Side-chain replacements in a minibinder against a PilZ domain-containing protein

The target is a PilZ domain-containing protein from Sphingomonas, possibly just one domain of it.

Target sequence: MSVRFQEPRLATELPAAMILDEGAPIEAALVNFSRHGFRLHVEGRYQAGETFRLEVAGWPRLVGRVIWSDKGRIGCLFDEPPSGKVFTAMCASATGFDRAAF

Starting binder sequence: SEEEREELEEELERVQQDIAMLIIVIEMLEEPLREAQEKVKNEGGTMSKEELKEEKDLIKLDKKVLKKFYKWLKKYRKREKELKEELA

The two are predicted to dock like this:
Amino acid sequence: MSVRFQEPRLATELPAAMILDEGAPIEAALVNFSRHGFRLHVEGRYQAGETFRLEVAGWPRLVGRVIWSDKGRIGCLFDEPPSGKVFTAMCASATGFDRAAF
Amino acid sequence: SEEEREELEEELERVQQDIAMLIIVIEMLEEPLREAQEKVKNEGGTMSKEELKEEKDLIKLDKKVLKKFYKWLKKYRKREKELKEELA
């Protein structure tokens, strides 16, 4: 049986800041997240493998890693998966499900 | 019409996918709720006032978030039932 083991992706529409090493905060929009990853809309081009701090109001600080960057969007993984407590806080912000792949 | 039936079948598939995702997320939220409740029960007497308040606030938030997801699940299951009846 071909079963798609895709973790749920939750839609958001939240302002976010992407903070690269020693850089000023870059304005972004957090558009969805899952247990292991998230997507930002942000101007600029970023290299796969770059790490950054993700800041969203009401969330603890998180660290992300760029997996891909394309046309004002980046796909990211969390450096460490959020704890259950952190994931609960993130889910409070969810507005729905995003059926697109990670 | 055939086009109308195809649209209903596509909606049913999307609703069923959302139900499956909802169930997974609900389980992910229920686990930290149980853990926080057990911690207060077993360790509450040795926690500072600040620590106890933090755990109780987490329990309250988790319950509120779960209520949101339970409402979504109920809505999606109602829609699933309606679509199945229309397609029967």

All structures and binding effects here are computed rather than measured, and may be mistaken.

1. In the starting binder, the first baseline, L29 rests against target T88 and C91. What does L29→H do? Prediction: The variant scores below the baseline. Histidine keeps both contacts and hydrogen-bonds to target T88, but this probably does not repay the cost of burying a polar ring.

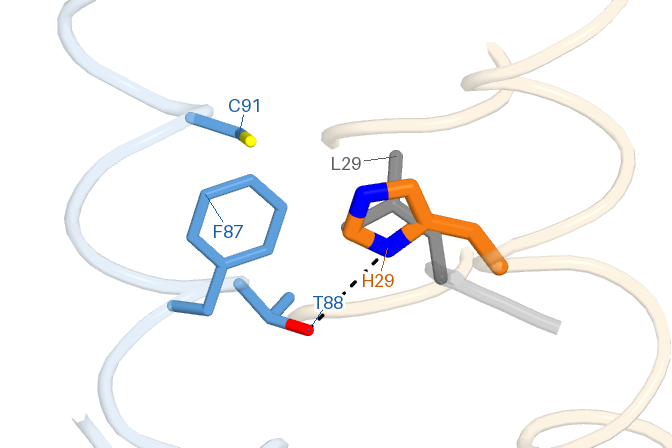
L29→H beside target F87, T88 and C91, with the old side chain gray, the new one orange and target residues blue. Throughout, dashed lines are the polar contacts of just the one model drawn; only those that persist from model to model count as bonds in the text.

2. Binder L22 touches target F97, while binder L29 and D62 meet target T88, the latter through a hydrogen bond. How does L22→I + L29→V + D62→N fare? Prediction: Computed binding is weaker. Isoleucine keeps target F97, but valine misses target C91 and asparagine only grazes T88. Looser packing may be responsible, though no replacement is isolated.

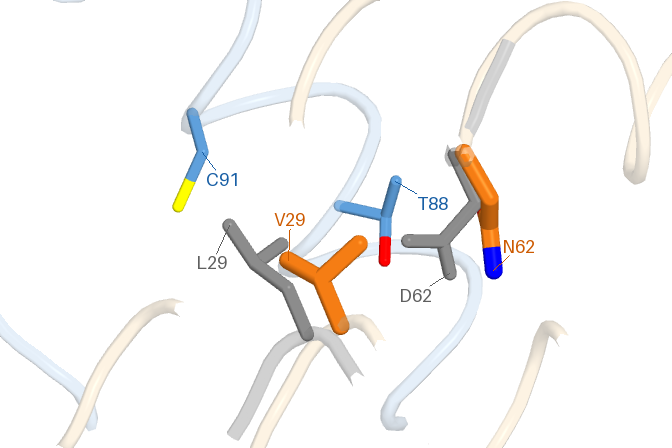
L29→V and D62→N with target T88 and C91.

3. Binder L58 lies against target K85, and binder W72 covers the target loop from A94 to F97. What follows if they change along with binder L29, in L29→Q + L58→Q + W72→H? Prediction: A far weaker binder is expected. No reliable pose emerges, so new contacts are unknown. Making these hydrophobic positions polar together plausibly removes too much packing.

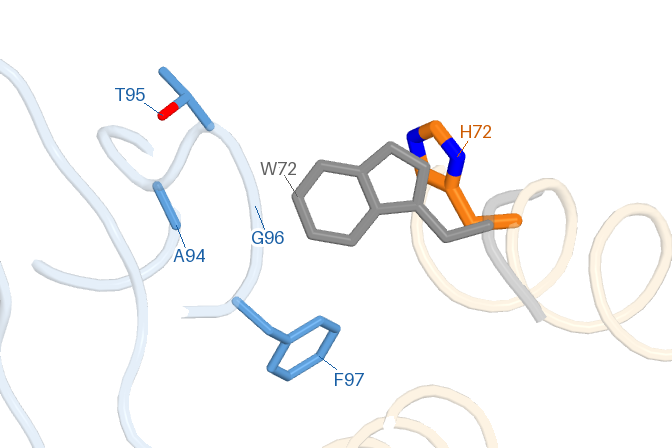
W72→H laid onto the baseline's pose, with target A94, T95, G96 and F97.

4. Binder Q17, on the first helix, only brushes target R99. Does Q17→R matter? Prediction: It scores about level with the baseline and is not kept. Arginine reaches target F102, but binder R14 and W72 lose their packing against target R99 and F97 respectively, perhaps cancelling the gain.

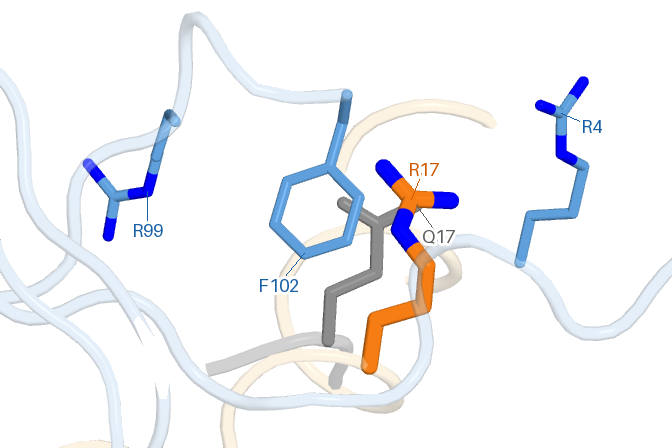
Q17→R with target R4, R99 and F102.

5. Binder D18 forms a salt bridge with target R99, and binder L22 and L29 cover target F97, T88 and C91 between them. What comes of D18→M + L22→Q + L29→Q? Prediction: The variant scores far below the baseline. It cannot be placed on the target with confidence. The lost charge pair and the lost leucines could each contribute.

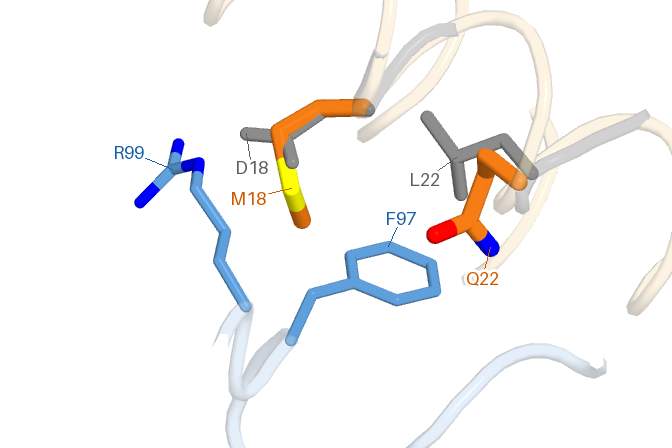
D18→M and L22→Q overlaid on the baseline's pose, with target F97 and R99.

6. Binder W72, on the second helix, spans target A94 through F97. What is the effect of W72→Y? Prediction: Modelled binding is much weaker. Tyrosine merely skims target A94, T95 and G96, suggesting that this loop needs the broader face of tryptophan's fused rings.

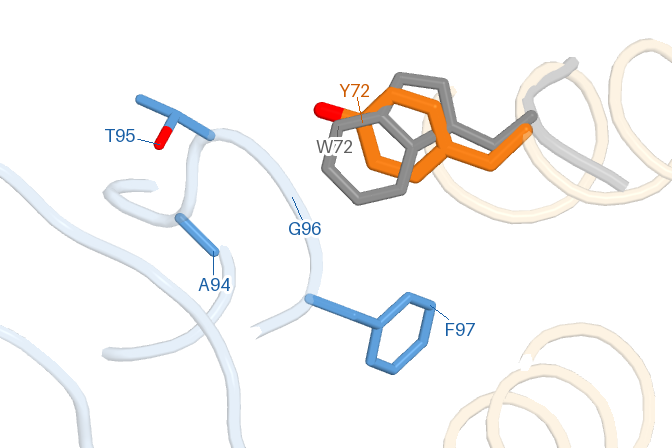
W72→Y with target A94, T95, G96 and F97.

7. Binder L29 faces the target helix at T88 and C91. How does L29→D compare? Prediction: It falls far below the baseline in score. The pose shifts, aspartate hardly reaches target F87, T88 and C91, and binder F69 leaves target L10. A short, charged side chain is probably costly to bury on this largely nonpolar patch.

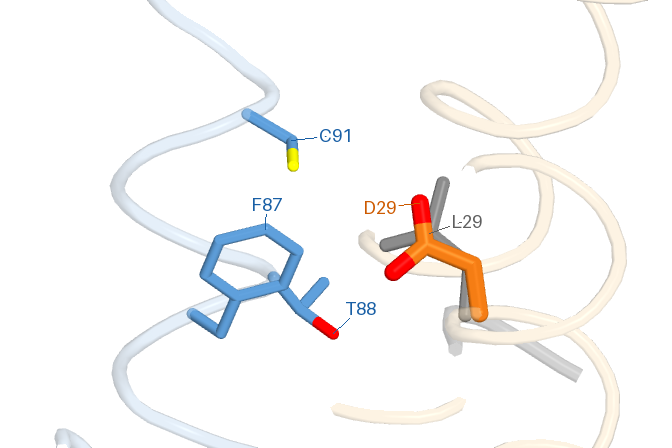
L29→D with target F87, T88 and C91.

8. Binder L22 leans on the ring of target F97. What does L22→M change? Prediction: Computed binding is about the same, and leucine stays. Methionine also touches target F97, as binder F69 now does. One hydrophobic chain apparently substitutes for the other.

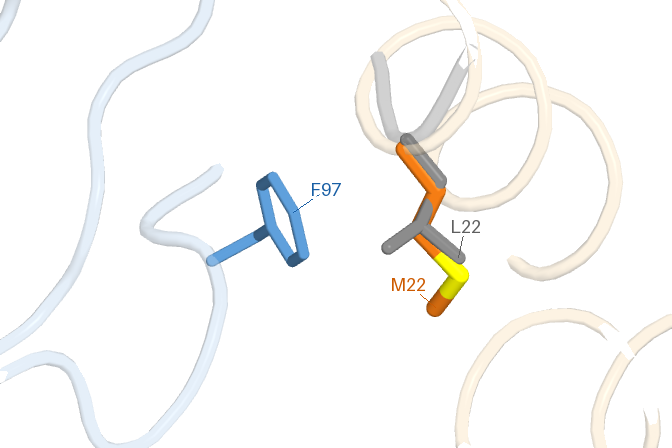
L22→M with target F97.

9. Binder V65 sits against target C91 and A92. What happens with V65→T? Prediction: The variant is expected to be a weaker binder. The contacts are unchanged and do not explain this. Threonine has nearly valine's shape, so the likely cost is taking its hydroxyl out of water.

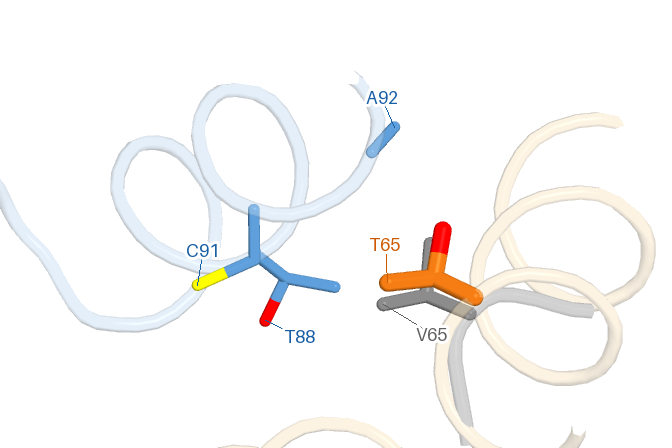
V65→T with target T88, C91 and A92.

10. Binder K68 hydrogen-bonds to the target backbone at C91, A92 and A94. Where does K68→Y land? Prediction: It scores far below the baseline. There is no dependable pose to inspect. Lysine's flexible, positive side chain probably suits the carbonyls exposed where the target helix ends, in a way tyrosine cannot match.

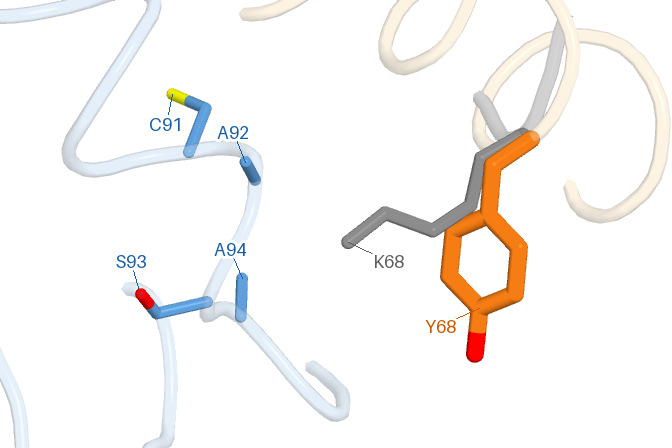
K68→Y placed on the baseline's pose, with target C91, A92, S93 and A94.

11. Binder R14 lies against the like-charged target R99, binder D62 bonds to target T88, and binder F69 touches target L10 and C91. What does R14→E + D62→L + F69→Y yield? Prediction: Modelled binding hardly changes, and the baseline stands. Each new side chain keeps its predecessor's packing partners. Tyrosine gains a hydrogen bond to the backbone of target C91 while binder K68 loses its own, so gains and losses may offset.

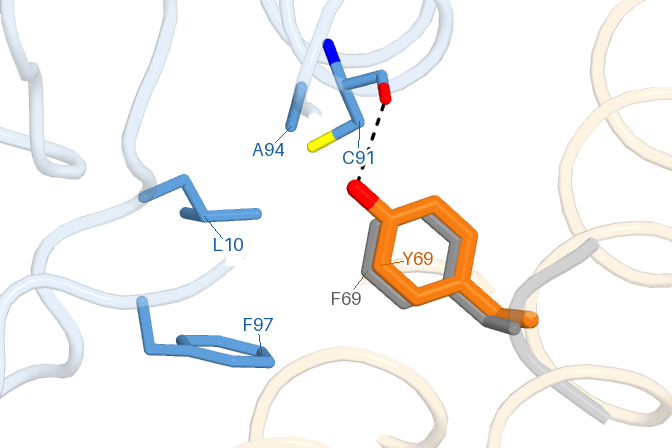
F69→Y with target L10, C91, A94 and F97.

12. Binder V25 contacts P8 in a target loop. How does V25→W fare? Prediction: Much weaker binding is expected. Tryptophan reaches target P8, R9, L10, F33, S34, F87, C91 and F97, while binder F69 loses target C91. The added contacts may reflect crowding more than a good fit.

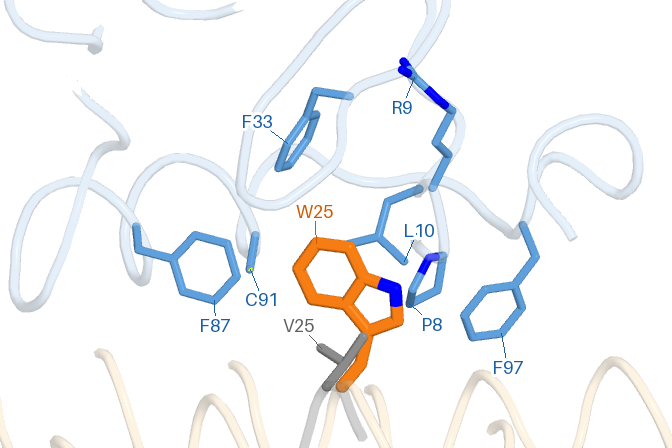
V25→W with target P8, R9, L10, F33, F87, C91 and F97.

13. Binder W72 lies along the target loop from A94 to F97. What results from W72→Q? Prediction: The score drops far below the baseline's. Glutamine only grazes target G96 and F97, binder K68 loses its bond to target A92, and binder F69 leaves target C91. As with tyrosine, the side chain seems too small to cover the loop.

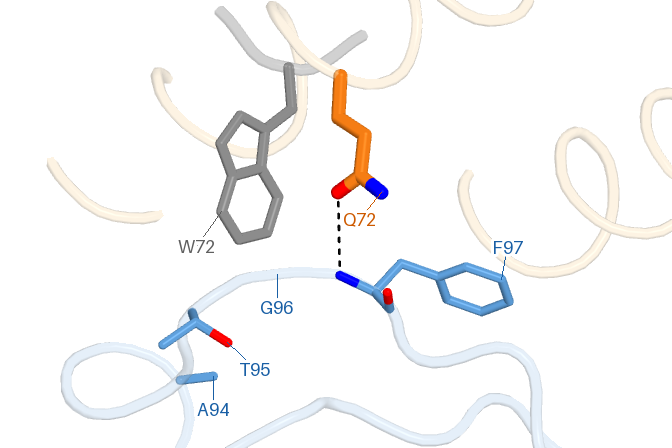
W72→Q with target A94, T95, G96 and F97.

14. Binder M21, on the first helix, touches target P8 and F97. What does M21→D do? Prediction: Computed binding is stronger, and this variant becomes the baseline. Aspartate touches the same residues, so the contacts offer no explanation. Its negative charge might suit a target surface bearing several arginines.

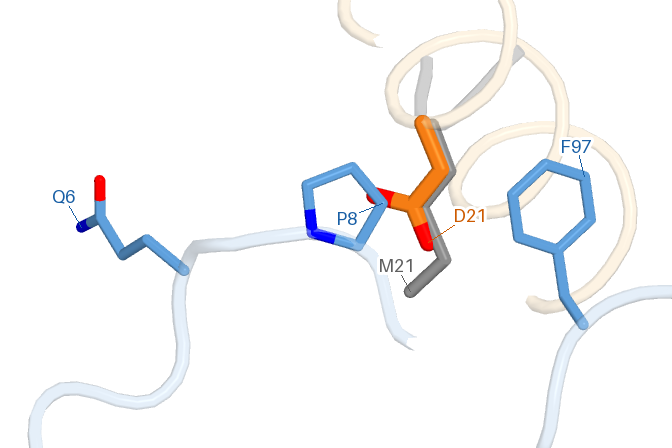
M21→D with target Q6, P8 and F97.

15. Binder L58, on the second helix, rests on target K85. How does L58→F compare? Prediction: It scores above the baseline and is carried forward with M21→D. Phenylalanine keeps target K85 and adds T88, so its larger ring probably covers more of the target helix.

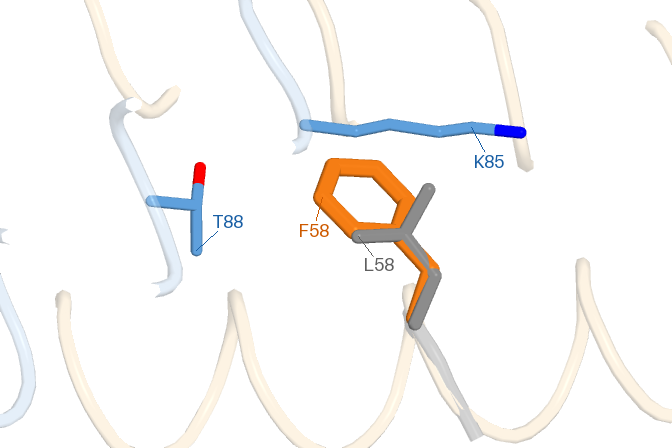
L58→F with target K85 and T88.

16. Binder D62 touches target T88 and hydrogen-bonds to it. What is the effect of D62→N alone? Prediction: Expected binding is essentially unchanged, and aspartate stays. Asparagine preserves both interactions, which suggests that the charge is dispensable here.

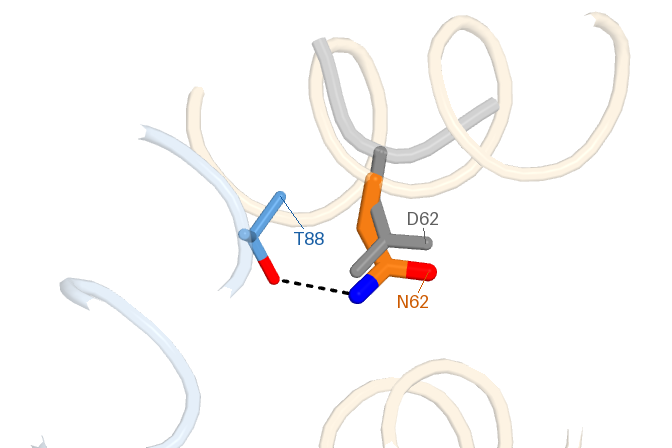
D62→N with target T88.

17. Binder Q17 brushes target R99, while binder L22 and P32 contact target F97 and G84 respectively. What comes of Q17→R + L22→A + P32→F? Prediction: A stronger binder is expected, and all three replacements are kept. Arginine finds no steady partner, alanine still meets target F97, and phenylalanine lies on target G84. Binder Y76 also reaches target F97, although binder L29 loses target C91 and binder D62 loses its hydrogen bond. Trading a helix-disrupting proline for a ring that can lie over glycine may help, but the credit cannot be assigned.

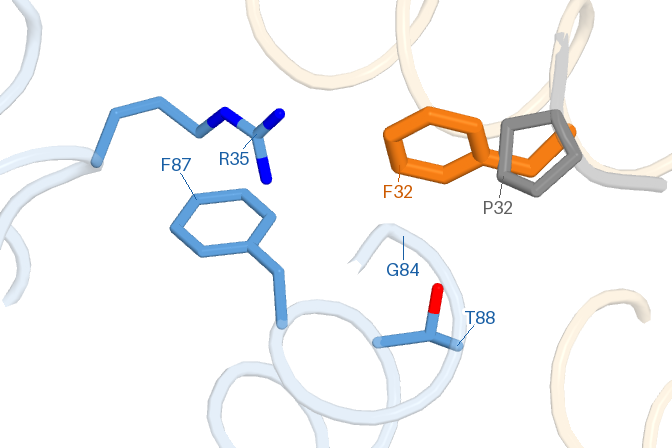
P32→F with target R35, G84, F87 and T88.

The best design overall carries Q17→R + M21→D + L22→A + P32→F + L58→F. It scores far above the starting binder, and its interface is modelled with confidence.

Final binder sequence: SEEEREELEEELERVQRDIADAIIVIEMLEEFLREAQEKVKNEGGTMSKEELKEEKDFIKLDKKVLKKFYKWLKKYRKREKELKEELA

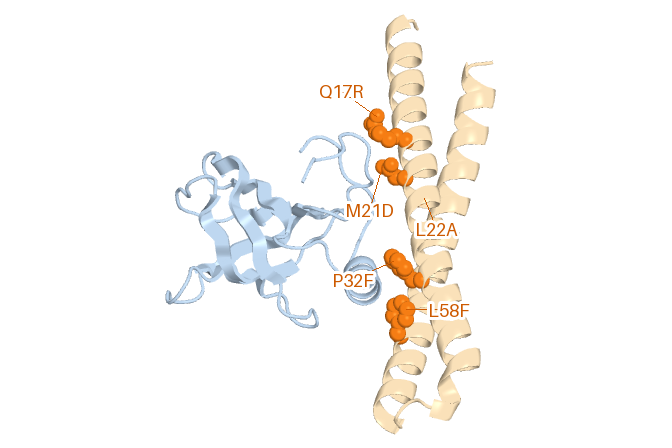
The final complex, with the target pale blue, the binder pale orange and side chains that differ from the start as orange spheres.

Against this target, the predictions favor a binder with tryptophan at 72 across the target's A94 to F97 loop, and lysine at 68 bonding to the backbone where the target helix ends. Facing that helix, they favor nonpolar binder residues: leucine at 29, valine at 65 and phenylalanine at 58, with phenylalanine at 32 supported only in combination. Beside target P8 and F97, they favor aspartate at binder position 21 and a compact valine at 25. Binder positions 17, 22 and 62 appear more tolerant. The changes to avoid are polar or charged side chains at 29, a hydroxyl at 65, great bulk at 25, tyrosine at 68 and smaller side chains at 72.